The surface this binder covers has two parts: an exposed strand at the edge of a sheet and, beside it, a largely hydrophobic patch built from helices. It belongs to bacterial phenylalanine--tRNA ligase, the enzyme that loads phenylalanine onto its tRNA.

Here is the target: MFHQLEGLVVDEHCTFANLKGLLQNFLNLFFEKEIPLRFRPGYFPFTEPSAEVDIKYNDKWLEVLGCGMVHPNVLRTVNIDPEKYTGFAFGIGLERLAMLRYGIHDTRMMFENDVRFLEQF

And here is the starting minibinder: MIIIIRIRVGDDTYTFVFDDDDVDDDDDVVKAKEIEVSSGNVVFTFALALVTNGGKPQFVLYIRARPLQ

Predicted complex (target, then binder):
């Protein structure tokens, strides 16, 4: 079970640079300071190019979200003319961000505790 | 410009759609949605806004998280 936010933007002239800007602004607002980002090649079935986004937090690069430009064939499938429109998409892991910013425990630690609890009974 | 946001928290799913055709040219904020959602020991607050600031629309995504106390 994951807590996540997914976004899709379609516009006549949106670009990967627009996607980068949206994500930079979001992360700066979430962490309440300027957060260094890096984009790494990723592989998602509905986007090309695809990227994984890391932030520099406490001197470490940490993966926090995935994104990319919507593949033209996906736009065509939903009757959006890929010659007139582009799109981008992103997926944000809410548990990961909550843990990093506020120290709230992630779901993986909850599952590990559940296994040990079951062994007791 | 069309923006679709899907938020999944626990078993709950929320979908928001923003379209700049609803823009009042004189407004700095075109559309804003705010929700507060809890799952387990976490409370999320989402603020989603399409903002023009006298220029082309920009989508602003704001999230806070806090422990449920």
């Amino acid at each position: 079970m994951f807590h996540q936010l997914e976004g899709l933007v379609v516009d006549e002239h949106c670009t990967f640079a627009n996607l980068k800007g949206l994500l930079q602004n979001f992360l700066n607002l979430f962490f309440e300071k300027e957060i260094p980002l890096r984009f790494r090649p990723g592989y998602f079935p509905f986007t090309e190019p695809s990227a994984e986004v890391d932030i520099k937090y406490n001197d470490k690069w940490l993966e926090v979200l995935g994104c990319g430009m919507v593949h033209p064939n996906v736009l065509r499938t939903v009757n959006i003319d890929p010659e007139k429109y582009t799109g981008f998409a992103f997926g944000i892991g809410l548990e990961r961000l909550a843990m990093l910013r506020y120290g709230i425990h992630d779901t993986r630690m909850m599952f590990e505790n559940d296994v040990r609890f079951l062994e007791q009974f | 410009m069309i923006i679709i946001i899907r938020i999944r928290v626990g078993d709950d799913t929320y979908t928001f759609v923003f379209d700049d055709d609803d823009v009042d040219d004189d407004d700095d904020v075109v559309k804003a949605k705010e929700i507060e959602v809890s799952s387990g020991n976490v409370v999320f607050t989402f603020a989603l806004a399409l903002v023009t600031n006298g220029g082309k629309p920009q989508f602003v995504l704001y999230i806070r998280a806090r422990p449920l106390q």

All structures and outcomes here are model predictions, and experiments might show something different. The binder's first strand pairs with the target's edge strand through backbone hydrogen bonds, while its fourth and fifth strands lay side chains against the helices. Each design builds on the running best, initially this starting sequence.

We begin with I5→L and F44→L. Binder I5 rests on L5 of the target's edge strand, and F44, in the fourth strand, touches target H3, L94 and A98. Following these swaps, the binder is predicted to bind far more weakly. No reliable pose emerges. Both replacements are hydrophobic, so shape probably matters at one or both sites.

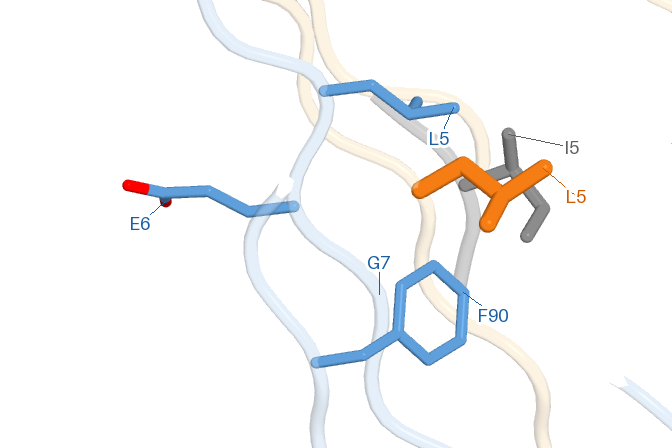
I5→L near target L5, E6, G7 and F90, with the old side chain gray, the new one orange and target residues blue. Each close-up shows one of several predicted models, with close polar atoms joined by dashes; the discussion ignores those that don't recur across predictions.

Next come I3→V and S39→V. First-strand I3 touches target V9, and third-strand S39 hydrogen-bonds to target H3. Against the target, this variant is predicted to perform better than the running best, so both swaps stay. V3 keeps its contact, V39 packs against target H3 and F111, and binder N41 gains hydrogen bonds to target M110. The gain plausibly comes from this snugger fit around position 39.

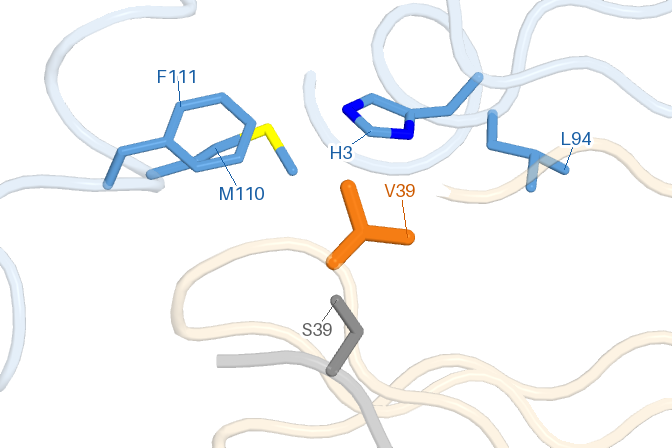
S39→V with target H3, L94, M110 and F111.

Now take V3→I and F44→Y, where the old residues touch target V9 and L94, respectively. By the model's reckoning, this is a far weaker binder than the running best. Both contacts persist and Y44 adds target A98, but binder N41 loses some of its hold on target M110. One likely cost is tyrosine's hydroxyl in greasy surroundings.

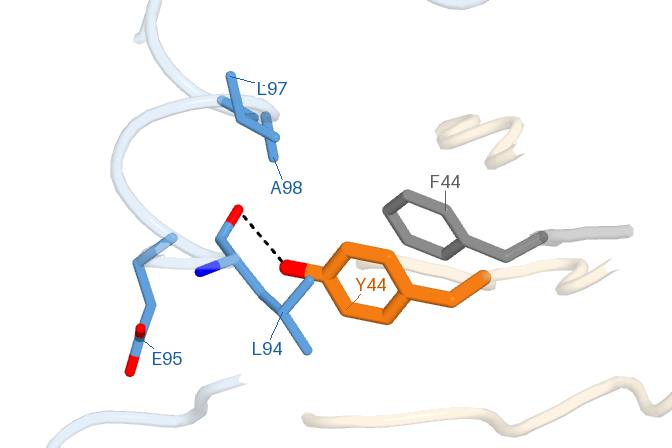
F44→Y with target L94, E95, L97 and A98.

The next design combines I4→M, V60→I and A65→V. I4 pairs its backbone with target L8. In the fifth strand, V60 grazes target N25, while A65 touches target F30 and hydrogen-bonds through its backbone to Y102. The prediction is that these swaps make it bind better, and all three carry forward. M4 adds packing on target L8, V65 adds packing on target Y102, and I60 stays peripheral. Extra hydrophobic contact may explain the shared gain.

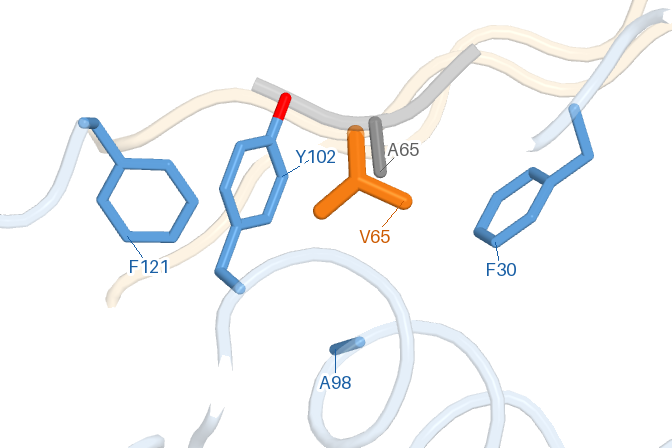
A65→V with target F30, A98, Y102 and F121.

Then we have M4→I and I63→V. M4 lies against target L8, and fifth-strand I63 against target F26 and F30. This variant is expected to be about as able to bind, so the running best stands. The replacements keep those contacts, suggesting some latitude among aliphatic side chains here.

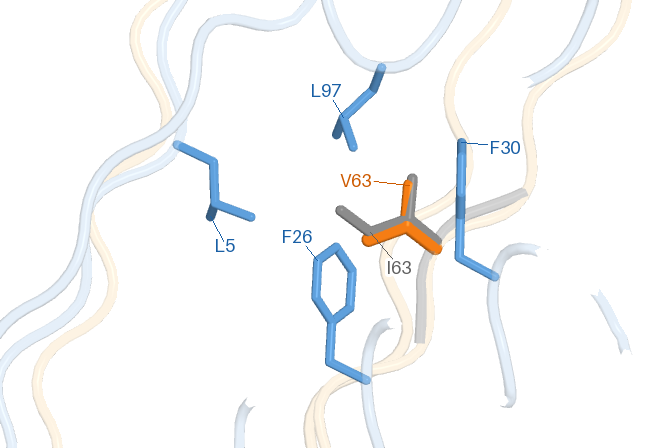
I63→V with target L5, F26, F30 and L97.

Consider M4→S with G40→A. M4 covers target L8, and G40, in a loop, just brushes target M110. The pair is likely a large setback. S4 retains the backbone pairing but loses the packing. A40 now presses on target M110, while binder N41 loses its backbone pairing with that residue. Lost hydrophobic cover or a loop that needs glycine could be responsible.

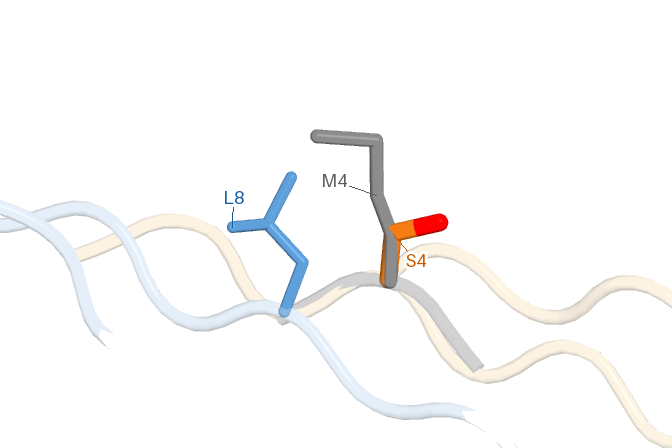
M4→S beside target L8.

Now for V9→A and F44→W. The binder's V9, in the first strand, lightly touches target H3 and L94, and F44 sits on that same L94. Following these swaps, predicted binding is much weaker. A9 grazes only target H3, and W44 contacts target L94 and A98. Tryptophan may be too bulky, though the contacts don't establish that.

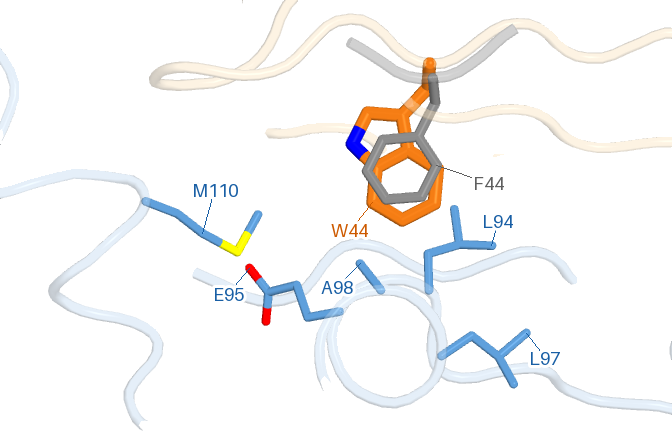
F44→W with target L94, E95, L97, A98 and M110.

We turn to I5→R and Y62→T. I5 packs against target L5, and fifth-strand Y62 against target L29. In the model, this variant performs far worse than the running best and has no dependable placement. Burying a charge beside the paired strands could be costly, as could removing the aromatic ring.

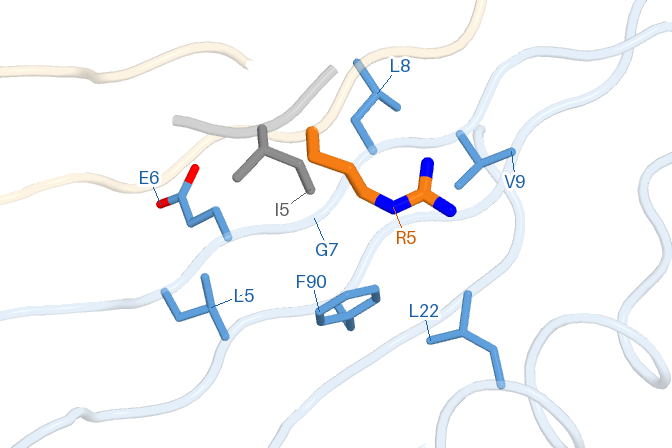
I5→R with target L5, G7, L22 and F90 among its neighbors.

Next are F44→L, F46→N and V65→K. Both fourth-strand phenylalanines touch target L94, F46 also touches target L5, and V65 meets target F30 and Y102. By the model's reckoning, this is a much weaker binder. Its pose is too uncertain to read, but losing two rings and adding polar groups probably suits this oily patch poorly.

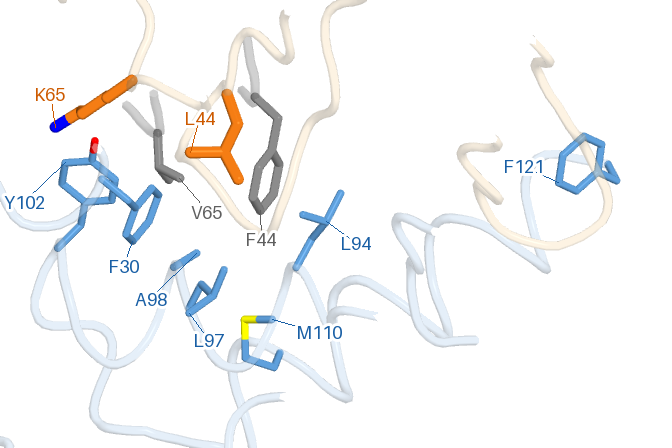
V65→K and F44→L near target F30, L94, A98 and Y102.

What about R8→T and V42→F? R8 pairs its backbone with target Q4, and fourth-strand V42 touches target M110. The computed verdict is that these swaps make it bind better, and both are kept. T8 preserves the pairing, while F42 spans target Y102, I104 and M110. That broader reach is a plausible reason, though the swaps come together.

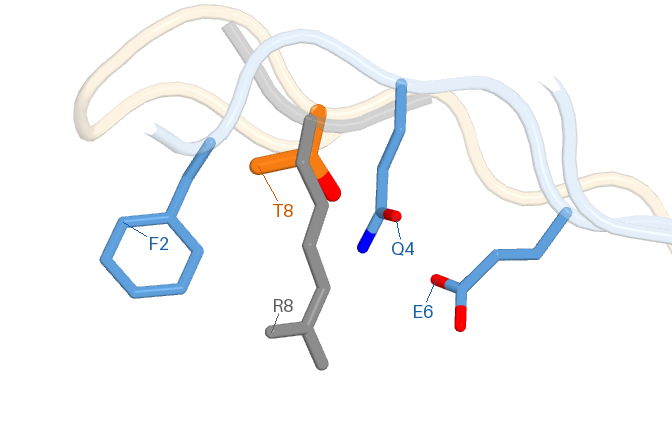
R8→T with target F2, Q4 and E6.

Take F42→L and F46→L. F42 has the three partners we just saw, and F46 rests on target L5 and L94. The variant is expected to be far less able to bind. L42 retains only target M110, and L46 scarcely reaches target L5. Leucine seems too small to replace these rings.

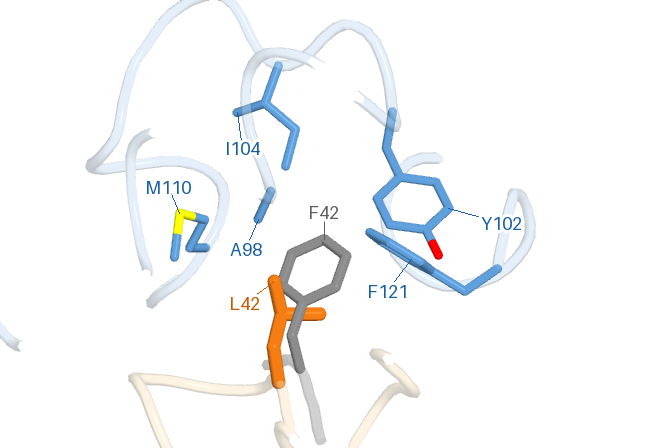
F42→L with target A98, Y102, I104, M110 and F121.

V9→A returns, now with P57→S. Binder V9 skims target F2, H3 and L94, while fifth-strand P57 has no lasting target contact. This is likely an improvement, and it becomes the running best. A9 merely brushes target H3 and S57 makes no steady contact, so the contacts don't explain the gain. It does point toward tryptophan as the earlier problem.

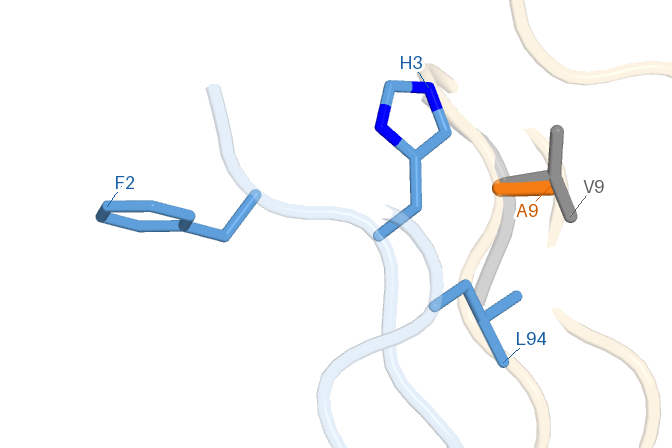
V9→A with target F2, H3 and L94.

Now come I60→V and I63→V. I60 grazes target N25 and L29, and I63 packs against target F26, F30 and L97. Following these swaps, modelled binding is about as strong as before, and the running best stays. V60 remains marginal, and V63 loses target L97 but holds both phenylalanines, which appears sufficient.

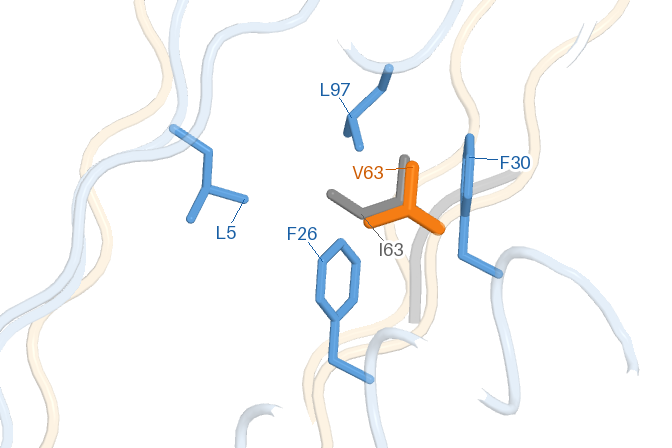
I63→V beside target L5, F26, F30 and L97.

Another design pairs F46→Y with F59→Q. F46 touches target L5 and L94, and fifth-strand F59 touches target L22. Against the target, it is predicted to perform far worse than the running best. Y46 keeps its partners and hydrogen-bonds to target H3, while Q59 trades target L22 for V9. The new bond apparently cannot repay the cost of adding polarity to hydrophobic sites.

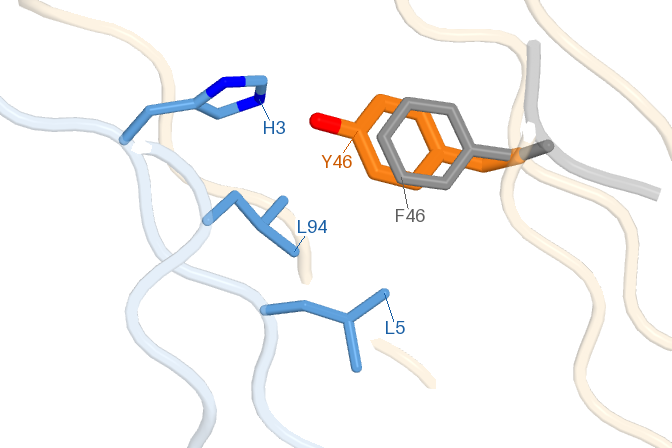
F46→Y with target H3, L5 and L94.

Then come M4→I and T8→R. Their backbones pair with target L8 and Q4, respectively, and M4 also packs against that leucine. By the model's reckoning, this binder is about as good as the running best, which stays. I4 loses the packing, and R8 gains a salt bridge to target E6. Either these effects cancel or the preserved backbone pairing matters most.

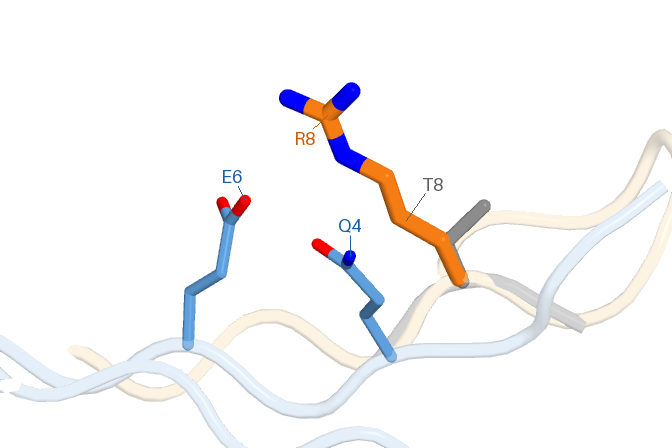
T8→R with target Q4 and E6.

Consider V39→S and L61→M. V39 contacts target H3 and F111, and fifth-strand L61 contacts target L5 and F26. The prediction is that these swaps make it bind worse. M61 adds target F90, and S39 hydrogen-bonds to target H3 but gives up F111. Binder N41 and F42 lose contacts too. This fits a preference for valine at 39, although methionine may contribute.

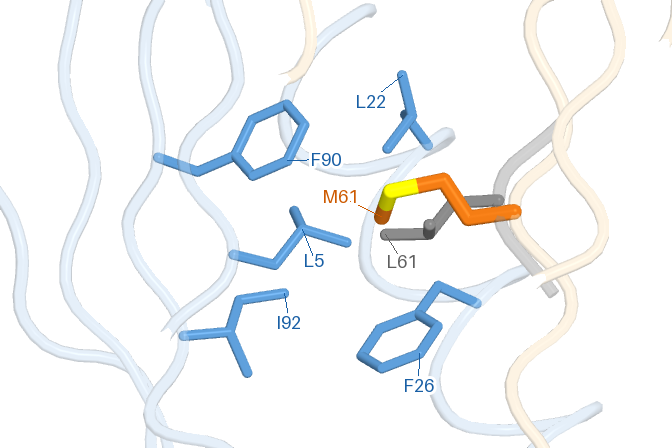
L61→M with target L5, L22, F26, F90 and I92.

At the binder's amino terminus we have M1→Y and I2→W. M1 touches target V9 and D11, and I2 pairs its backbone with target V10. This variant is expected to be less able to bind. Those contacts survive and W2 packs against target L8 and V10, but binder M4 loses its packing on L8. The tryptophan may be crowding its neighbor.

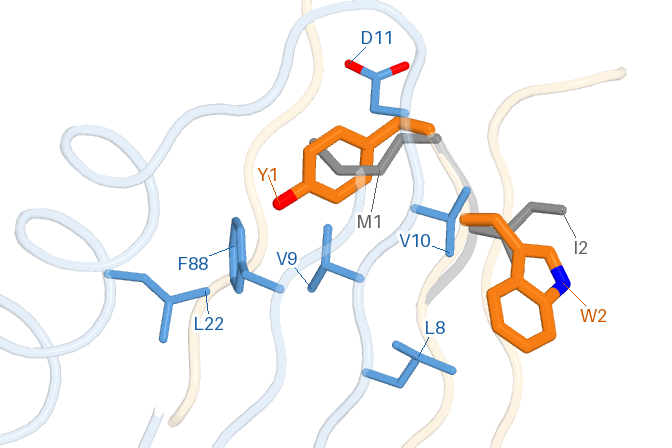
M1→Y and I2→W near target L8, V9, V10 and D11.

Now take I5→L, F42→Y and F44→G. I5 touches target L5, F42 spans target Y102, I104, M110 and F121, and F44 sits on target L94. The combination is likely a severe setback, with no trustworthy pose to inspect. Glycine could leave a cavity and weaken the strand, though any of the three swaps may hurt.

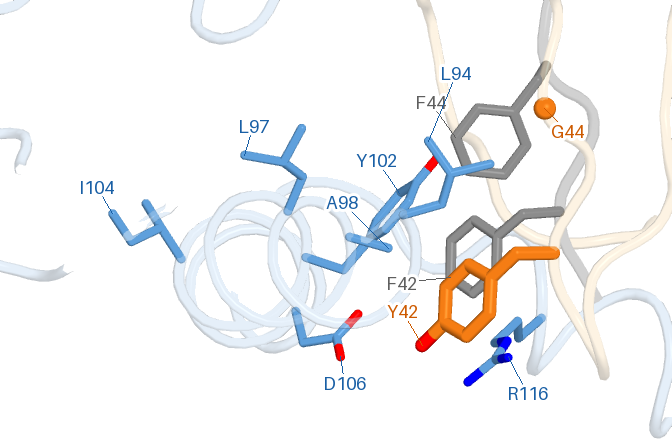
F42→Y and F44→G near target L94, A98, Y102 and I104.

The overall best design therefore carries I3→V, I4→M, R8→T, V9→A, S39→V, V42→F, P57→S, V60→I and A65→V. It is predicted to bind far better than the start, with a confidently modelled interface.

Its sequence is: MIVMIRITAGDDTYTFVFDDDDVDDDDDVVKAKEIEVSVGNFVFTFALALVTNGGKSQFILYIRVRPLQ

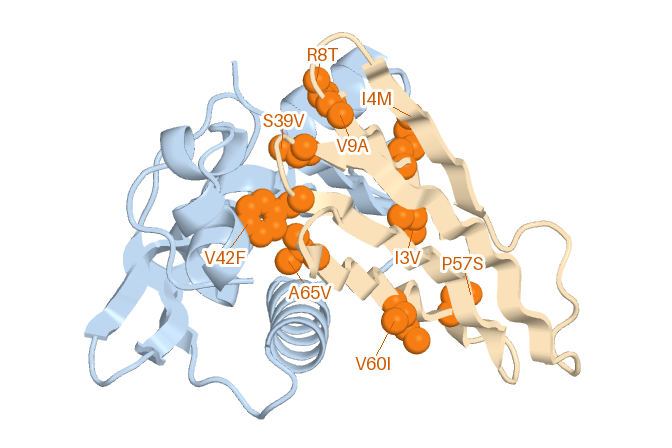
The whole final complex, with the target pale blue, the binder pale orange and side chains that differ from the start as orange spheres.

So what does this target want? The predictions favor a strand whose backbone at positions 2, 4, 6 and 8 pairs with target V10, L8, E6 and Q4. They favor methionine or isoleucine at binder position 4 and isoleucine at 5, while 8 accepts threonine or arginine. Over the helices, they favor phenylalanines at binder positions 42, 44, 46 and 59, supported by V39, L61, V65 and either isoleucine or valine at 63, with the G40–N41 loop holding target M110.

The predictions argue against shrinking those rings, putting polar or charged groups into the hydrophobic patch, and adding bulky aromatics at the amino terminus. Be especially wary of replacing binder F44: every design that does so is predicted to bind far worse, although each carries other swaps too.